Changing a minibinder against an acyl dehydratase

The target, an acyl dehydratase from Alicyclobacillaceae: MSSLQDMVGVSSQPVKNEVEKGAIRKFAEAIGDDDPVYRDEEAAKKAGFPAIPVPPTFSRTFDYGEIPGLEMPKAGLIHGEQRFTYHKPIYAGDVVFCSRKLLKVRESSGRLGSMTFYMFEAEVRNSAGELLLVENSTVIRTGGAK

The starting minibinder, 65 residues long: GFTVIVIQVDEDTPAQRRALEERYRRLRREHPEYNIRLPRLLALSGKFLPAIMIAPGDAAPYRSQ

The site combined a target strand running from L77 to Y86, neighbouring V139, helical residues including F27, A30, I31, R60 and T61, and loop residues including D33, D35, F49, P56 and T57. The binder's first strand paired with the target strand through backbone hydrogen bonds, while its second and third strands reached the helices. All structures and binding outcomes here came from predictions of the interface, not from measurement. Each mutant was made from, and compared with, the best design so far, called the parent.

1. P39L, in the binder's second strand, increased predicted affinity. The proline had no lasting contact, and the leucine only grazed target I31. Nearby, however, binder R40 gained a backbone hydrogen bond and packing with I31, and binder R37 formed a salt bridge with target D33, although binder Q8 left target H79. Proline restricts the backbone, so its removal may have let this strand settle against the target. This mutant became the parent.

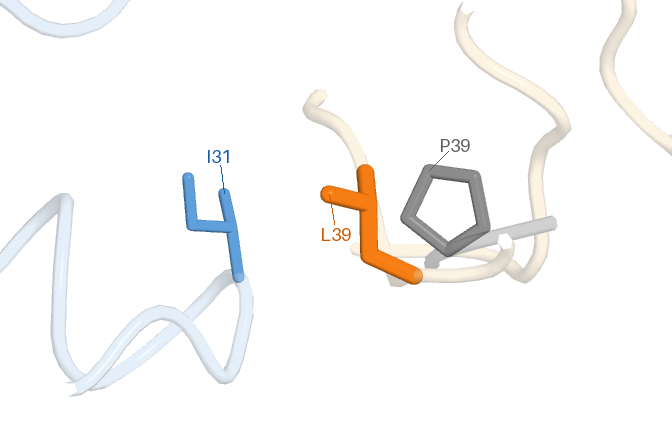
P39L beside target I31, with the old side chain in gray, the new one in orange and target residues in blue. Only one of the repeated predictions is pictured each time, with dashes for its possible hydrogen bonds; some don't hold up in repeat predictions, and the text doesn't count them.

2. R63N, in the binder's tail, left computed binding about the same. The arginine had formed a salt bridge with target D35, whereas the shorter, neutral asparagine found no partner. That charge pair appeared dispensable, perhaps because water competes well for such groups. The parent was kept.

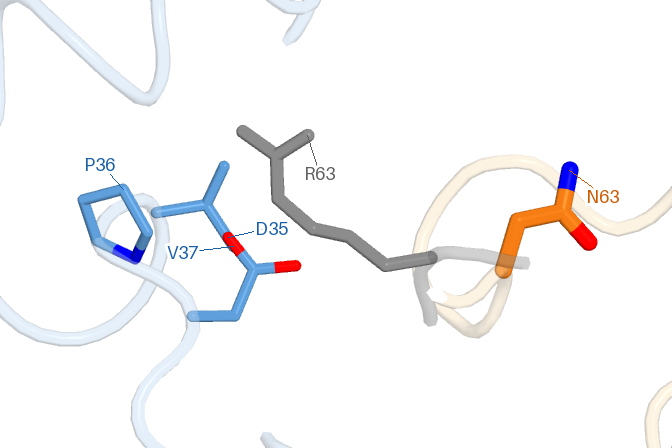
R63N with target D35, P36 and V37.

3. The predicted effect of F2Y, at the start of the first strand, was neutral. Both rings lay against target Y86, and both residues kept the backbone hydrogen bond to it. The added hydroxyl brought no new contact, and the replacement was not retained.

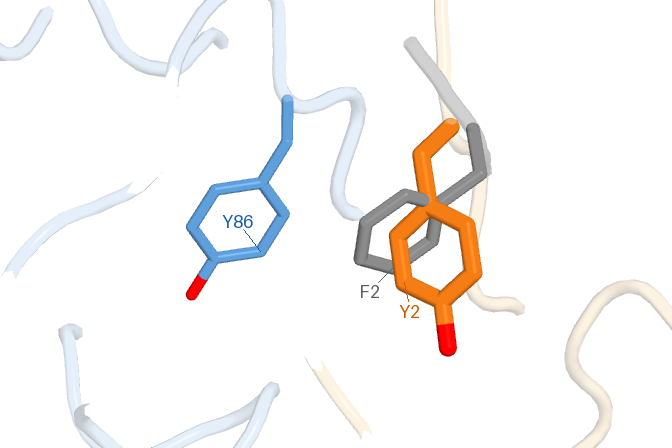
F2Y next to target Y86.

4. With L42A, in the second strand, computed binding went down sharply. The leucine had rested against target R60 and T61, but alanine offered only a backbone hydrogen bond to R60. Binder R40 also lost its hold on target I31. A methyl group was probably too small to cover this helical surface.

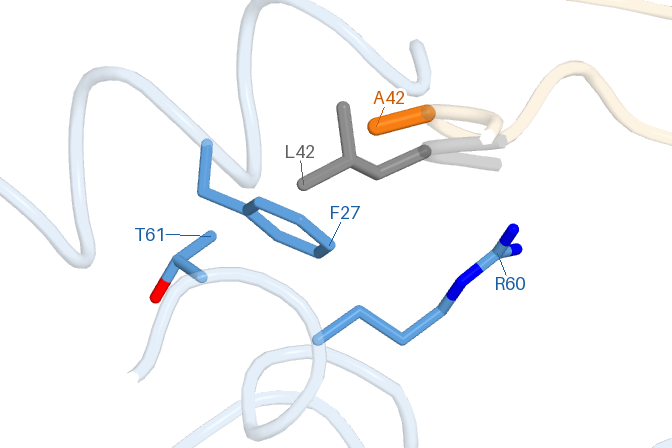
L42A with target F27, R60 and T61.

5. L42K was expected to hurt binding. Lysine merely brushed target R60 and gave up the contact with T61, while binder L44 picked up target L77 and I78. Length alone apparently could not replace leucine's branched, nonpolar shape, and a positive charge beside arginine may have added a cost.

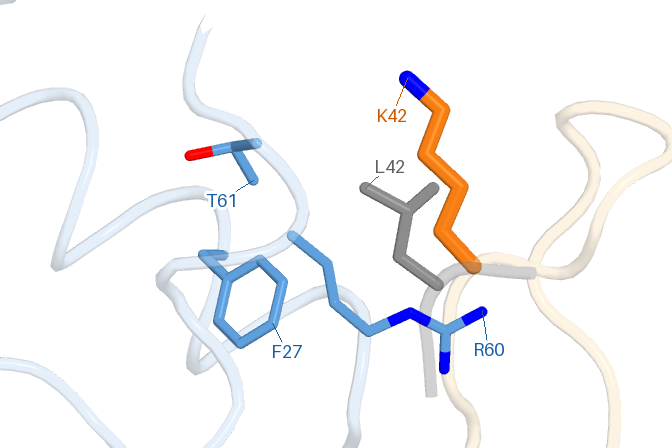
L42K near target F27, R60 and T61.

6. Combining L42Q with L44N, in the following loop, decreased predicted affinity. Binder L42 had covered target R60 and T61, and binder L44 had touched target H79 and V139, with a backbone hydrogen bond to H79. Both new residues instead hydrogen-bonded to R60, Q42 through its backbone. These bonds seemed a poor exchange for nonpolar packing, though this mutant could not separate the two replacements.

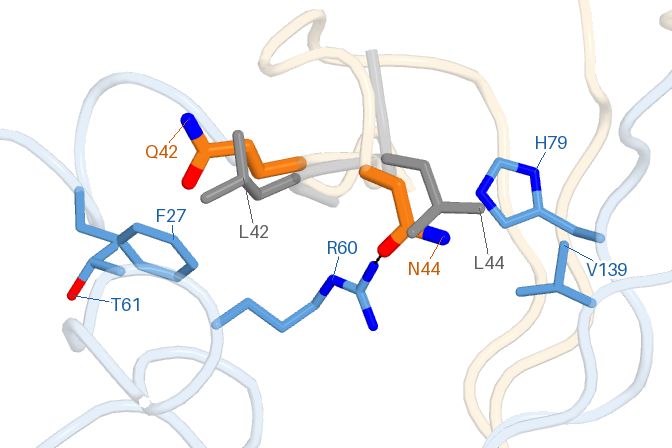
L42Q and L44N with target F27, R60, T61, H79 and V139.

7. F48E in the third strand, together with Y62F in the tail, made the design much less likely to bind, by the model. Binder F48 had covered target F27, A30 and I31, whereas glutamate scarcely reached A30. The pose shifted, and the ring at binder position 62 went from target V54 and P56 to F49, P56, Y86 and P89. Putting a charge at a nonpolar patch was a plausible cause, but neither replacement was isolated.

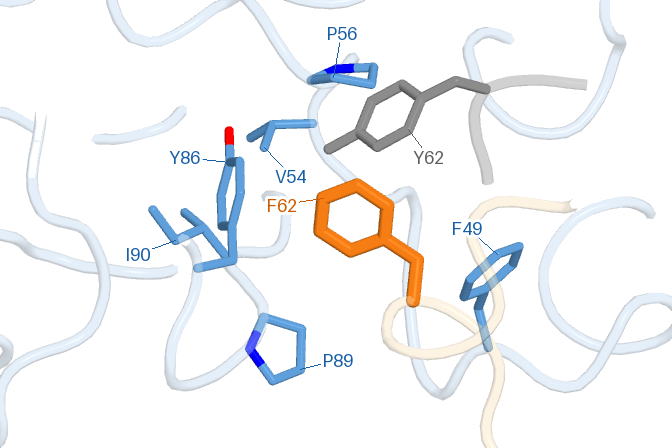
Y62F, with the old binder laid onto the new pose, among target F49, V54, P56, Y86, P89 and I90.

8. L42Q alone had a strongly negative predicted effect. Leucine's packing with target R60 and T61 gave way to glancing contacts with R60 and H79, and binder F48 slipped off target F27. Position 42 again seemed to need nonpolar bulk. The contacts did not explain why the predicted loss had been milder with L44N present.

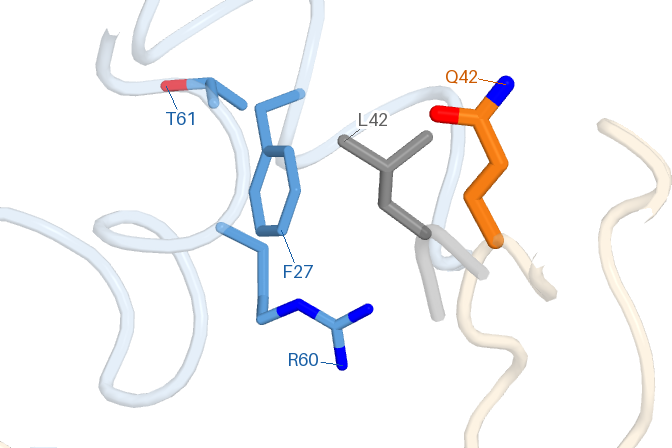
L42Q beside target F27, R60 and T61.

9. Predicted affinity fell steeply with T3F, in the first strand, plus L42N. Binder T3 had leaned on target R83 and hydrogen-bonded to T85, and binder L42 had met target R60 and T61. The mutant could not be placed reliably, so its contacts were unknown. Losing either the hydroxyl or the leucine could have been responsible.

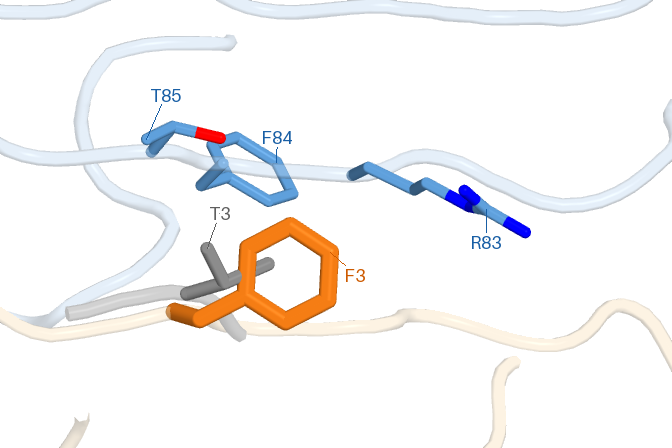
T3F with target R83, F84 and T85.

10. F48Q was expected to hurt binding greatly. Glutamine hydrogen-bonded to the backbone of target A30 but abandoned the ring's packing against F27, A30 and I31. Binder R40 also came away from I31. Here the replacement stood alone, suggesting that a hydrogen bond could not stand in for a broad hydrophobic face.

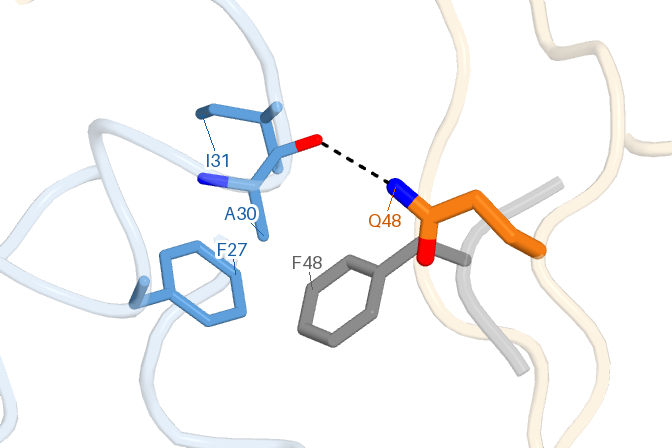
F48Q against target F27, A30 and I31.

11. Under V6E and A43P, in the first and second strands, computed binding dropped far below the parent's. Like valine, binder E6 kept the backbone bond to target Q82 and touched F84, and it traded Q82 packing for a salt bridge with target R60. Binder position 43 had little contact before or after, but neighbouring L44 lost its hydrogen bond to target H79 and its contact with V139. Proline may have distorted that segment, or the carboxylate may have been poorly accommodated.

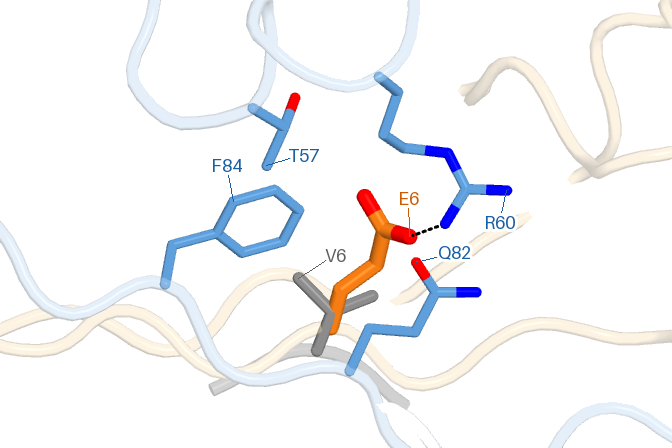
V6E among target T57, R60, Q82 and F84.

12. F48T decreased predicted affinity. Threonine only skimmed target A30, leaving F27 and I31 without the ring, and the bonds from binder R37 to target D33 and binder R40 to target I31 disappeared. This too suggested a need for a large nonpolar side chain. Why threonine cost less than glutamine was unclear from the contacts.

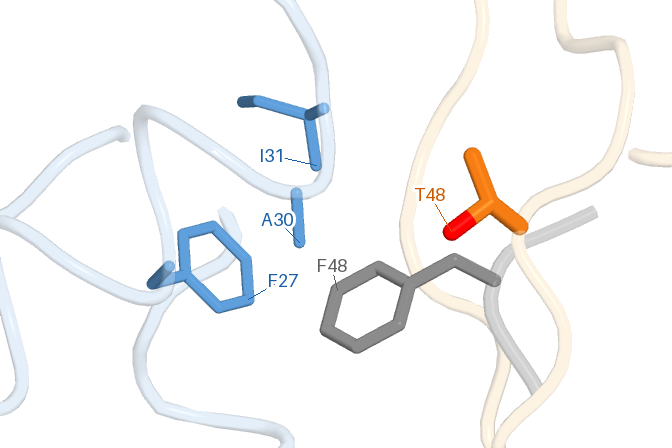
F48T with target F27, A30 and I31.

13. V6Y with L39D made no appreciable difference to computed binding. Binder Y6 kept the backbone bond to target Q82 and lay against T57 and F84, where valine had met Q82 and F84. Binder D39, like leucine, hardly touched target I31. Binder R37 and R40 lost their contacts, while binder Q8 gained a hydrogen bond to target H79. Gains and losses may have cancelled, and the parent stayed.

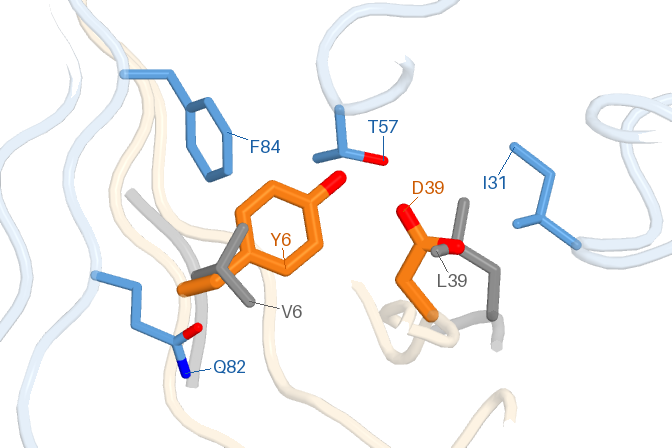
V6Y and L39D with target I31, T57, Q82 and F84.

14. Computed binding went up with L41F, in the second strand. Leucine had reached only target T57, whereas phenylalanine also met R60, Q82 and F84. Binder V6 gave up its packing with Q82, and the backbones of binder L42 and A43 gained hydrogen bonds to target R60. The larger ring probably filled space between the target's helix and strand. This mutant became the parent.

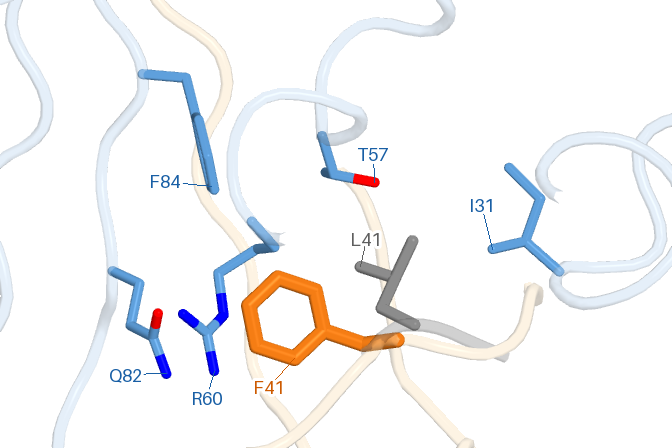
L41F among target I31, T57, R60, Q82 and F84.

15. I7F in the first strand and A60P in the tail together made binding more likely, by the model. Neither old residue had a persistent contact. Binder F7 now lay along target E81, binder P60 met target F49, and binder Q8 gained a hydrogen bond to target Q82, though binder L44 lost packing with target H79. Added contact surface or a stiffer tail could have helped, and the credit could not be divided. Both replacements passed into the new parent.

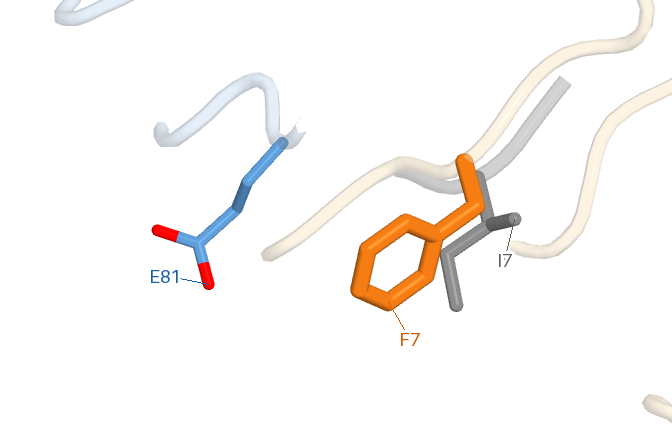
I7F alongside target E81.

16. For T3Y, the predicted effect was strongly negative. Threonine had touched target R83 and hydrogen-bonded to T85, but with tyrosine no dependable binding position emerged. As in the mutant carrying T3F, a bulky ring may have disrupted the strand pairing, though there were no reliable contacts to confirm this.

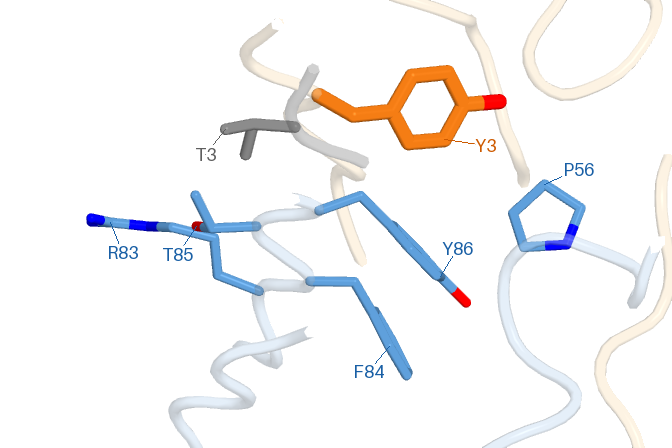
T3Y with target P56, R83, F84, T85 and Y86.

17. V4E in the first strand, with A43G, greatly decreased predicted affinity. Binder E4 kept the backbone bond to target F84 but exchanged valine's packing with P56 for a hydrogen bond to Y86. Binder G43 formed a backbone hydrogen bond to target R60, which alanine had only brushed. Binder D10 lost its contact with target I78 and its bond to the H79 backbone. A charge in nonpolar surroundings or glycine's flexibility could have been the cause, and the parent was kept.

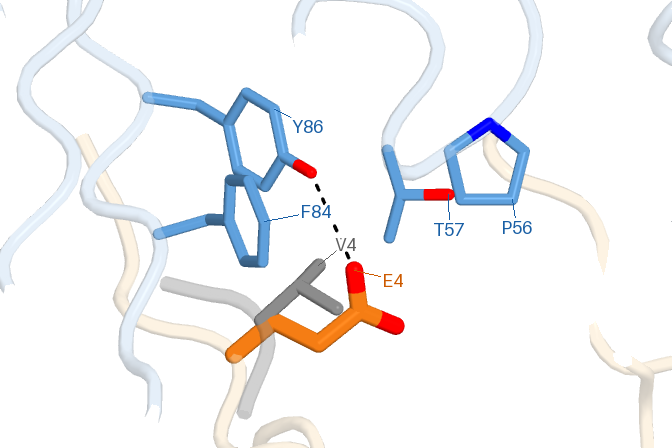
V4E near target P56, T57, F84 and Y86.

The best design overall was mutant 15, carrying I7F, P39L, L41F and A60P. Its predicted binding was far better than that of the start, and its interface was modelled with confidence.

Its sequence: GFTVIVFQVDEDTPAQRRALEERYRRLRREHPEYNIRLLRFLALSGKFLPAIMIAPGDAPPYRSQ

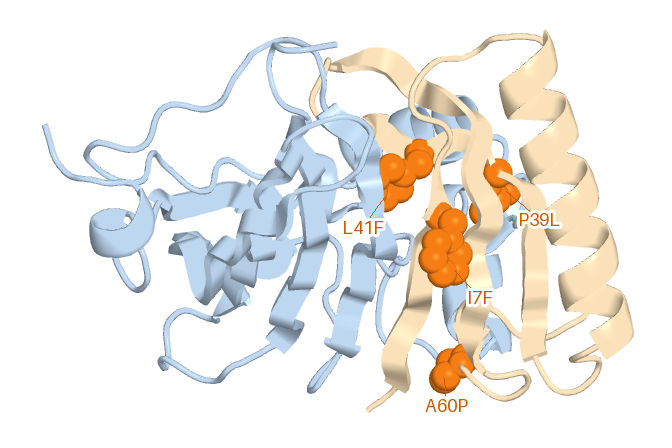
The whole final complex, with the target pale blue, the binder pale orange and side chains that differ from the start as orange spheres.

For this target, the predictions favored a paired strand backed by nonpolar side chains. Binder F2, V4 and V6 made backbone bonds to target Y86, F84 and Q82, with Q8 and D10 extending the interface to target H79. Binder position 2 accepted either ring tried, while position 3 did best with small, hydrogen-bonding threonine beside target T85. The clearest side-chain preferences were phenylalanine at binder position 41, between target T57, R60, Q82 and F84; leucine at 42, against target R60 and T61; and phenylalanine at 48, over target F27, A30 and I31. Leucine was preferred to proline at binder position 39, and F7 and P60 were supported only as a pair.

The predictions argued against small, polar or charged residues at binder positions 42 and 48, and against aromatic rings at 3. Glutamate at 4 or 6 and proline or glycine at 43 were suspect, but appeared only in double mutants. Throughout, a new hydrogen bond or salt bridge was no assurance of better predicted binding, especially where it displaced nonpolar packing.